The target is a bacterial transcriptional regulator, possibly a single domain of the full protein.

Target sequence: MESLGKFLRKERETRNISLEQVSKFTKIKQHHLIAIEEGRPELLPPAPYVKGYLNVYAKYLTLDPKNIVLRYEEYLKSLIPPESIELQHQALHKKKSPRPWYSLSFIFS

Starting binder sequence: NEMERIITEFERTLTLFRLTRLHQALWRMLIRLRGRGDREGTRITVRLIELVNAVTREKLEYEAKFGGEEEAKKSAAEEAAYNAAQQ

Co-folded model of the target and the binder:
Amino acid sequence: MESLGKFLRKERETRNISLEQVSKFTKIKQHHLIAIEEGRPELLPPAPYVKGYLNVYAKYLTLDPKNIVLRYEEYLKSLIPPESIELQHQALHKKKSPRPWYSLSFIFS
Amino acid sequence: NEMERIITEFERTLTLFRLTRLHQALWRMLIRLRGRGDREGTRITVRLIELVNAVTREKLEYEAKFGGEEEAKKSAAEEAAYNAAQQ
């Protein structure tokens, strides 16, 4: 999260764009943009909201939103201790079926 | 099915405001547990964060299909009440 946030800050500053300009255009509150750039997930809403913020922020900076969101998703996966990481690699080798679409509605039906 | 009814009711009572507060508290816990090297506590806390993310994703998908004005009003009212209580 910290490296992704620093990258976004650098790209924004290279373009001489202020956080206020980003906030006004994207409608993302400045404190959420600050939390993203500083890598402070404890100051952010749940990941589905942050993915939306990253998508719009990347588009505003003319970056590839899919690449930015993917980097965030990889960060979230990295939170799992090494034993869990091995299980993810095993699942990836078996992943011919798309698992990320397990929704709560699917579980309940 | 009793379990399905329980989970559905749980999802309906968890507003965005409550999910956000829980998410942020879990992240604060995660930071502390990682700082102590507590691997089991870290693993459990990450799973809870994943659960909050999944519930949040389902709520967003439901709101996109069926309108989310009532949920937004409820979440905003809860935030206002919480902020007032912090005085």
């Amino acid at each position: 999260m910290e490296s992704l946030g620093k990258f976004l800050r650098k790209e924004r500053e290279t373009r001489n764009i202020s956080l206020e300009q980003v906030s006004k255009f994207t409608k993302i509150k400045q404190h959420h943009l600050i939390a993203i750039e500083e890598g402070r997930p404890e100051l952010l809403p749940p990941a589905p909201y942050v993915k939306g913020y990253l998508n719009v922020y990347a588009k505003y900076l003319t970056l590839d939103p899919k690449n930015i969101v993917l980097r965030y998703e990889e960060y979230l996966k990295s939170l799992i201790p090494p034993e869990s990481i091995e299980l993810q690699h095993q699942a990836l080798h078996k992943k011919k079926s798309p698992r990320p679409w397990y929704s709560l509605s699917f579980i309940f039906s | 099915n009793e379990m399905e009814r329980i989970i559905t009711e749980f999802e309906r009572t968890l507003t965005l405001f409550r999910l956000t507060r829980l998410h942020q508290a879990l992240w604060r816990m995660l930071i502390r547990l990682r700082g102590r090297g507590d691997r089991e506590g870290t693993r459990i806390t990450v799973r809870l964060i994943e659960l909050v993310n999944a519930v949040t994703r389902e709520k967003l998908e439901y709101e996109a299909k069926f309108g989310g004005e009532e949920e937004a009003k409820k979440s905003a009212a809860e935030e206002a009440a919480y902020n007032a209580a912090q005085q």

All structures and binding outcomes here are computed predictions, and none has been checked by experiment.

The first design applies L30V and L60A to the starting binder, the initial running best. L30 rests against target L79, and L60 against target P48 and Y49. In the computational screen, the pair is predicted to weaken binding greatly, and no reliable placement is found. Both side chains shrink, which probably costs nonpolar contact at both ends of the site.

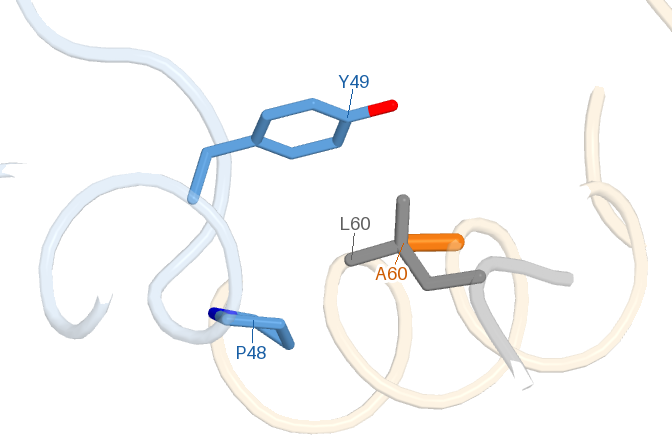
L60A near target P48 and Y49, overlaid on the earlier pose, with the old side chain gray, the new one orange and target residues blue. Only one of the repeated predictions is pictured each time, with dashes for its possible hydrogen bonds; the discussion ignores those that don't recur across predictions.

L30V is next paired with V52F, where the valine contacts target P46. With these edits, predicted affinity falls sharply and the pose becomes uncertain. A phenyl ring may crowd the proline, although the shared L30V could account for both results so far.

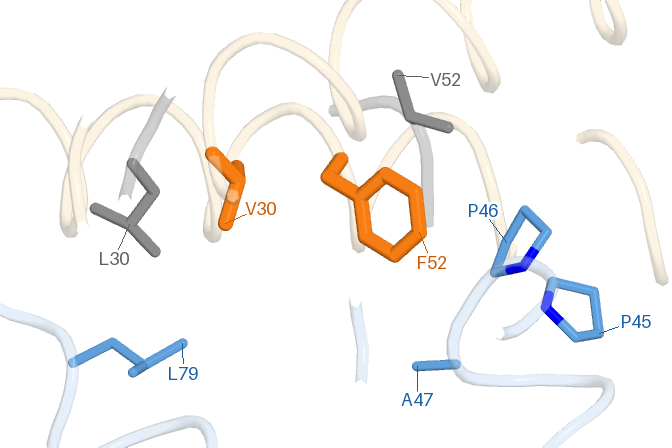
V52F and L30V on the earlier pose, with target P45, P46, A47 and L79.

The L19G/Q24S variant is built from the running best. L19 only grazes target P46, while Q24 lies along target E42, L43 and L44 and hydrogen-bonds to the L44 backbone. The variant is predicted to be much the weaker binder, with no dependable pose. Serine is probably too short for that bond, and glycine may destabilize helix 2.

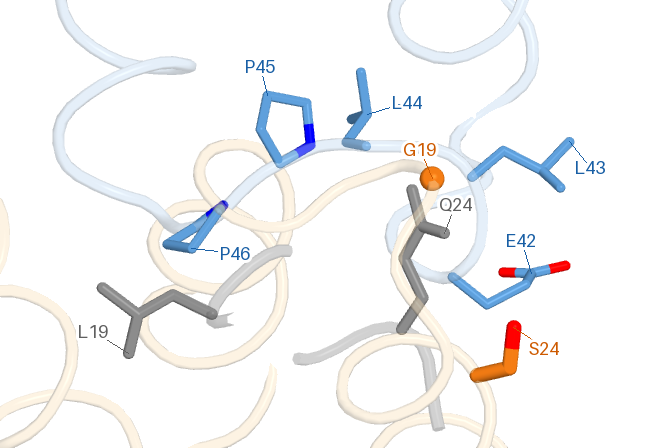
Q24S and L19G on the earlier pose, with target E42 through P46.

E2I changes a helix 1 residue with no steady target contact, and L16Y changes one that touches target Y49. Following these edits, predicted binding is enhanced. Y16 reaches target P45 as well as Y49, and binder K59 gains a hydrogen bond to Y49, while binder R57 loosens from target P48. The added contacts may help, but so may I2, though it stays off the target. Both edits enter the running best.

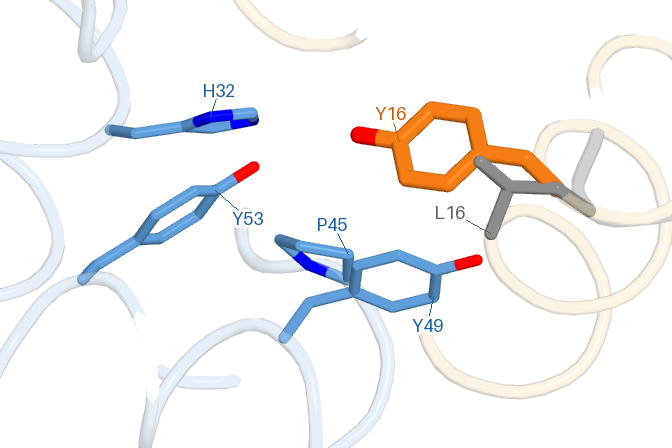
L16Y with target H32, P45, Y49 and Y53.

The next design combines E50Q and N53T. E50 brushes target I80, and N53 sits against target A47 and P48, hydrogen-bonding to the A47 backbone. The screen predicts weaker binding. T53 keeps only P48, and Q50 grazes target I80 and I107. The binder shifts, gaining a salt bridge from its E79 to target K29, but its W27, V46 and K59 let go of target Y75, L79 and Y49, respectively. Loss of the asparagine's backbone bond plausibly contributes.

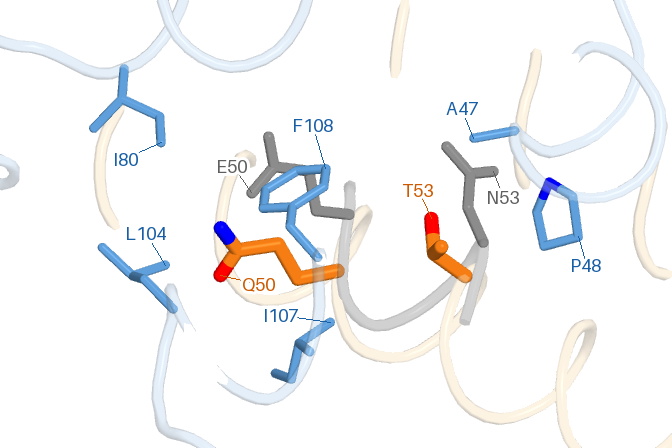
N53T and E50Q near target A47, P48, I80 and I107, with the old binder laid onto the new pose.

N83Q and A84Q modify helix 4, where neither original residue has a lasting target contact. Predicted affinity holds about steady. The pose shifts, but neither glutamine engages the target, which probably explains the tolerance. The running best is retained.

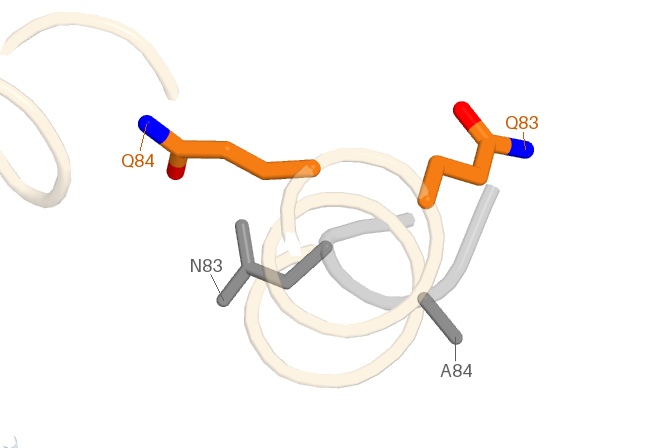
N83Q and A84Q, with the old binder on the new pose and no target residue close enough to draw.

The E4D/L22A variant alters residues in helices 1 and 2, again without steady target contacts. It is predicted to be a far weaker binder and cannot be placed reliably. Contacts do not explain this. L22 may support the binder's own fold, and aspartate suits a helix less well than glutamate.

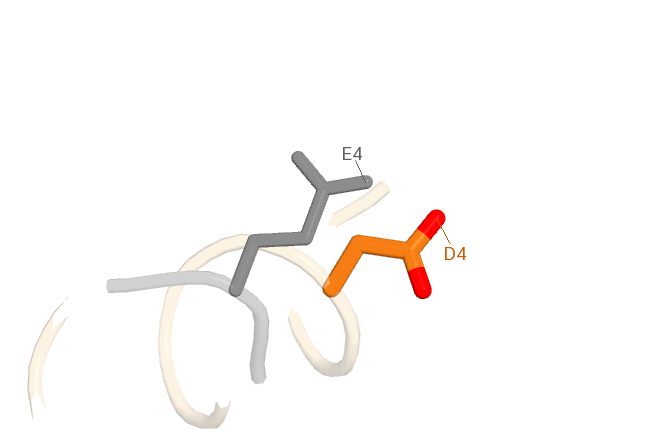
E4D on the earlier pose, with no target residue close enough to draw.

W27R replaces a ring lying against target P41, E42, Y75 and L79, and R43I replaces an arginine that forms a salt bridge with target E83. Following these edits, predicted binding is greatly reduced and the pose is unresolved. Arginine is probably a poor substitute for tryptophan on this largely nonpolar patch, and isoleucine cannot pair with E83.

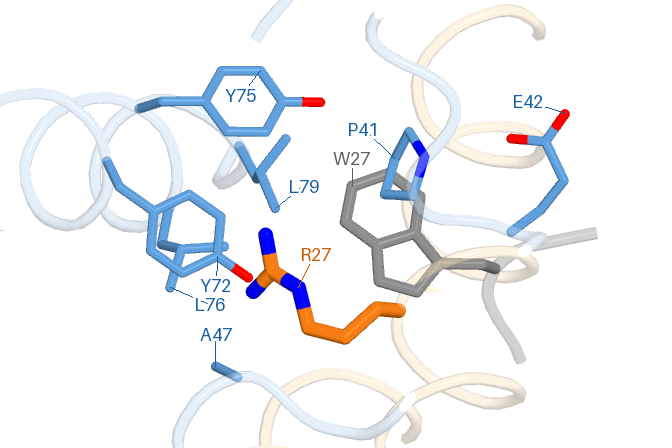
W27R on the earlier pose, with target residues including P41, E42, Y75 and L79.

R28N and R43K follow, changing arginines that meet target E42 and E83, respectively. The screen predicts a large loss of binding, with no trustworthy pose. Asparagine lacks the reach and charge that suit the acidic E42. Lysine stays positive, so either the loss comes mainly from R28N or position 43 needs more than charge.

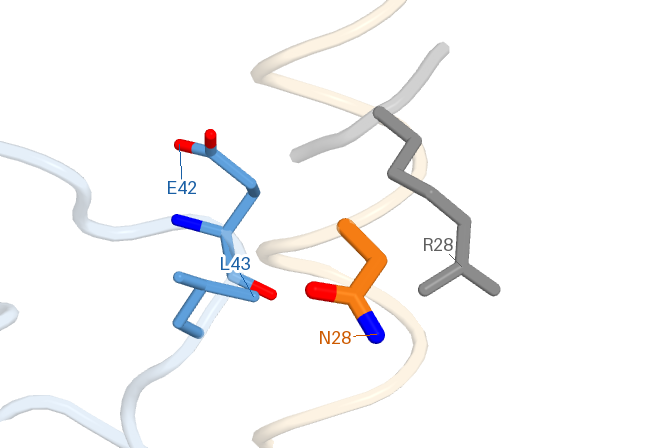
R28N on the earlier pose, with target E42 and L43.

L19V and R34L alter residues at the fringe of the site: L19 skims target P46, and R34 skims target S78 and L79. Predicted affinity falls steeply, and the binder's position is uncertain. Such light contacts offer little explanation. Valine's branching may disfavor the helix, or leucine may be ill suited to an exposed edge.

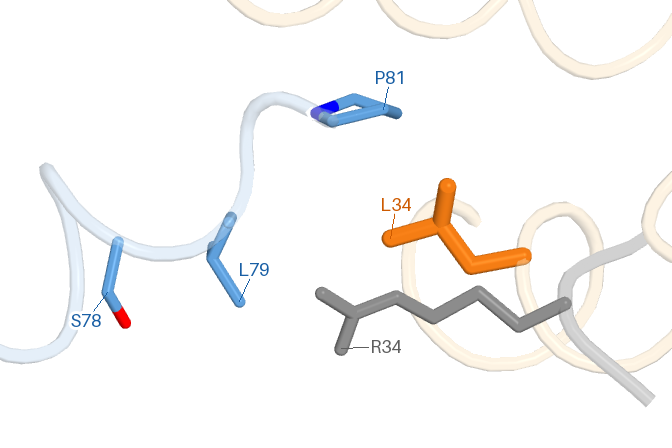
R34L on the earlier pose, with target S78, L79 and P81.

The I31Y/R34L variant repeats the edit at that edge and enlarges I31, which leans on target E42. It is predicted to be much the weaker binder, without a settled pose. Tyrosine may be too bulky here. R34L is common to this design and the previous one, which makes it suspect, although it is never tested alone.

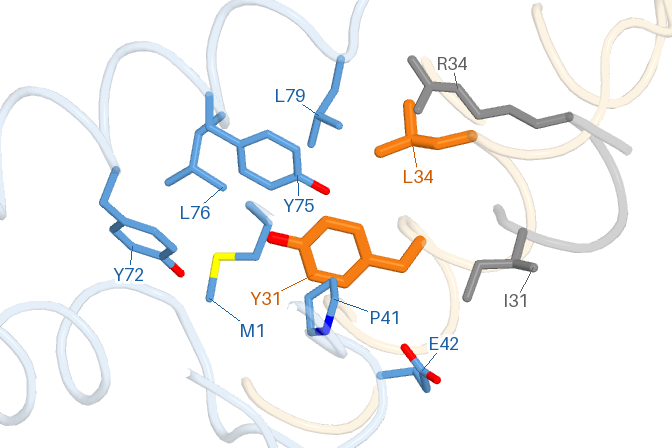
I31Y and R34L on the earlier pose, with target residues including P41, E42, Y75 and L79.

R57L changes a residue in faint contact with target P48, and E79K reverses a helix 4 charge that has no steady target partner. Following these edits, predicted binding is essentially unaltered. L57 settles against P48 and binder R34 against target L79, but binder L60 loses P48, and K79 stays off the target. The gains and loss may cancel. Neither edit is kept.

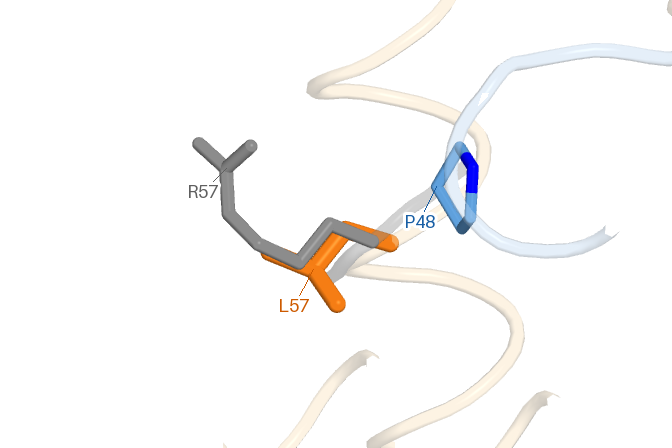
R57L with target P48.

The next design combines V46N, at a valine touching target L79 and I80, with E79L, at the same unpaired binder glutamate. The screen predicts far weaker binding and yields no reliable pose. A polar amide against those nonpolar side chains is the likelier cause, since binder position 79 accepts lysine in the preceding design.

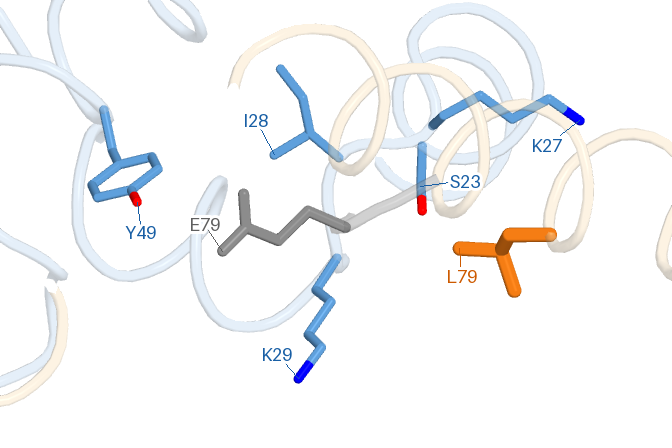
E79L on the earlier pose, with target S23, K27, I28, K29 and Y49.

H23F and N53Y modify residues that hydrogen-bond to the target backbone. H23 bonds to target P45 and lies against P45 and P46, while N53 bonds to target A47 and lies against A47 and P48. Predicted affinity drops sharply, leaving the pose undefined. Phenylalanine cannot donate a side-chain hydrogen bond, and tyrosine is probably too long to reproduce the asparagine's.

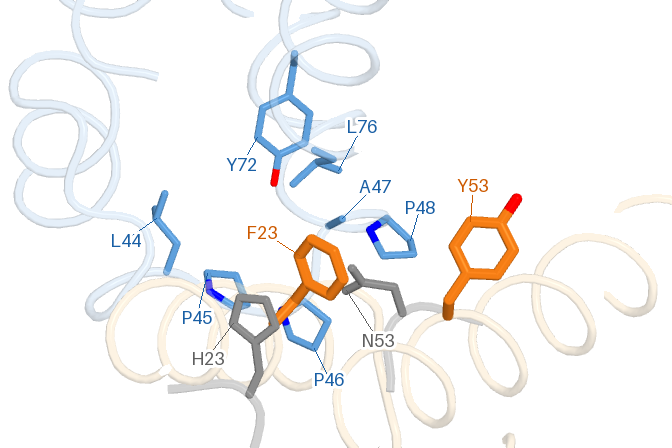
N53Y and H23F on the earlier pose, with target residues including L44 through P48.

The N53I/K59F variant replaces the same asparagine together with the lysine bonded to target Y49. It is predicted to be a far weaker binder. I53 still touches target A47 and P48 but makes no hydrogen bond, and F59 only grazes Y49. In the shifted pose, binder H23 loses its backbone bond, W27 and V46 lose target Y75 and L79, and binder R57 nears the like-charged target K51. Nonpolar contact apparently does not make up for the lost bonds.

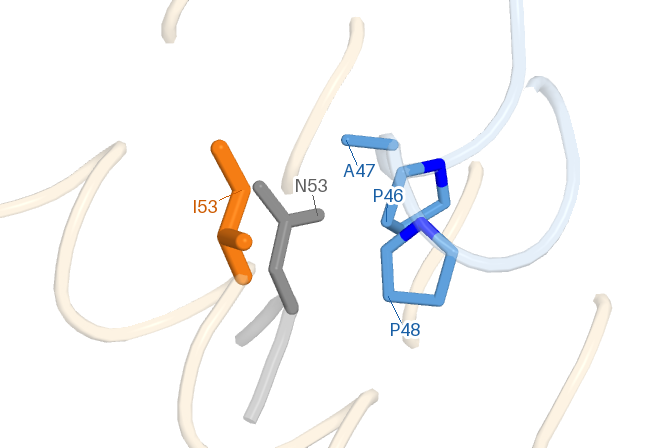
N53I with target P46, A47 and P48.

H23W enlarges the histidine at target P45 and P46, and T56Q lengthens a threonine nestled among target P46, P48 and Y49. Following these edits, predicted binding is strongly reduced, with no credible placement. The target's proline-rich stretch is likely rigid and may leave little room for larger side chains.

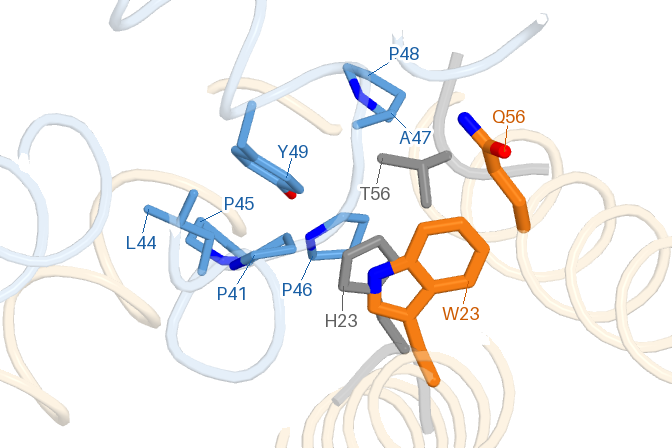
H23W and T56Q with target P41 and L44 through Y49.

R28F replaces the arginine beside target E42, and A80S changes a helix 4 residue without steady target contact. The screen predicts much weaker binding and an uncertain pose. As with R28N, a long positive side chain is removed from beside a glutamate, which may explain both results, although neither edit is isolated.

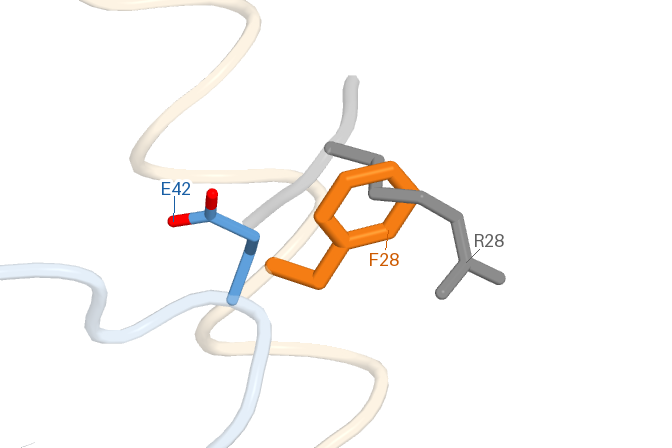
R28F on the earlier pose, with target E42.

R57Y and L60F introduce aromatic rings where R57 brushes target P48 and L60 contacts target P48 and Y49. Predicted affinity falls. Y57 lies against P48 and F60 keeps the leucine's partners, but the pose shifts and binder K59 loses its bond to Y49. The extra bulk may displace helix 3.

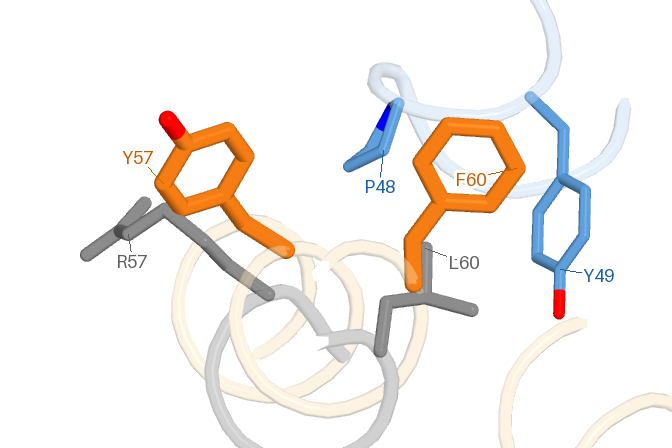
L60F and R57Y with target P48 and Y49, the old binder laid onto the new pose.

The E11L/Y16L variant changes a helix 1 glutamate with no steady target contact and restores leucine where Y16 touches target P45 and Y49. It is predicted to be the stronger binder, and it becomes the running best. L11 stays off the target, and L16 only skims Y49. The pose shifts: binder T20 gains target P46, H23 bonds to the backbone of target L44 instead of P45, and Q24 releases target L43. These contacts do not clearly explain the gain, which may arise from L11 acting within the binder.

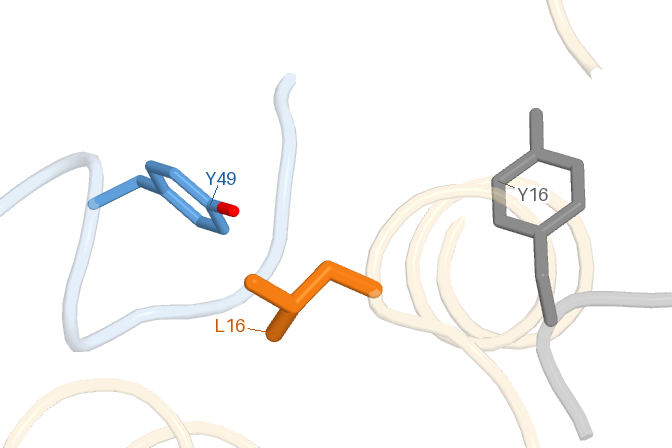
Y16L with target Y49, the old binder laid onto the new pose.

This design is the overall best, with a confidently modelled interface and far better predicted binding than the start. It differs from the start only by E2I and E11L, so the tyrosine at position 16 is not required. Both edits replace a helix 1 glutamate with a nonpolar residue, and any benefit through folding or overall charge is an inference.

Final binder sequence: NIMERIITEFLRTLTLFRLTRLHQALWRMLIRLRGRGDREGTRITVRLIELVNAVTREKLEYEAKFGGEEEAKKSAAEEAAYNAAQQ

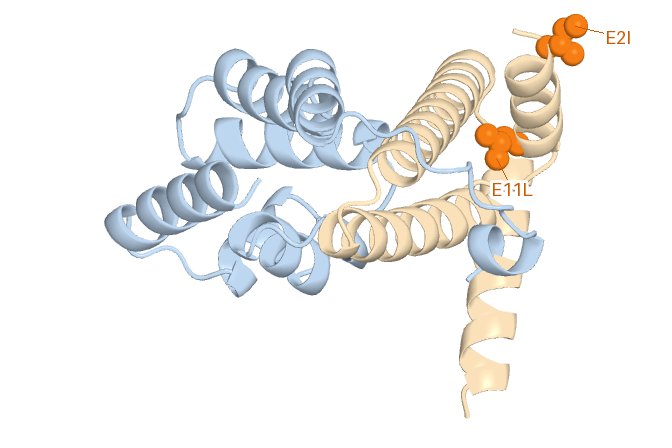
The final complex, with the target pale blue, the binder pale orange and side chains that differ from the start as orange spheres.

For this target, the predictions favor a binder whose helices 2 and 3 follow the proline-rich stretch from target P41 to Y49 and also cover target Y75 through P81. They favor a large aromatic, W27, against target P41, E42, Y75 and L79, and polar H23, Q24 and N53 to hydrogen-bond to the target backbone at L44 and A47. Compact T20 and T56 suit the target prolines, while aliphatic V46 and L60 suit target L79 and Y49. Binder R28 and I31 flank target E42, and binder T42 and R43 meet target P81. Away from the interface, nonpolar residues at binder positions 2 and 11 are favored, and the end of helix 4 tolerates glutamines.

The predictions disfavor replacing the backbone-bonding residues, adding bulk against the prolines, making binder positions 27 or 46 polar, shortening L22 or L30, and giving up R28, R34 or R43. Because every design carries paired edits, these preferences are inferred, and are best supported where a position fares the same way with different partners, as N53 does.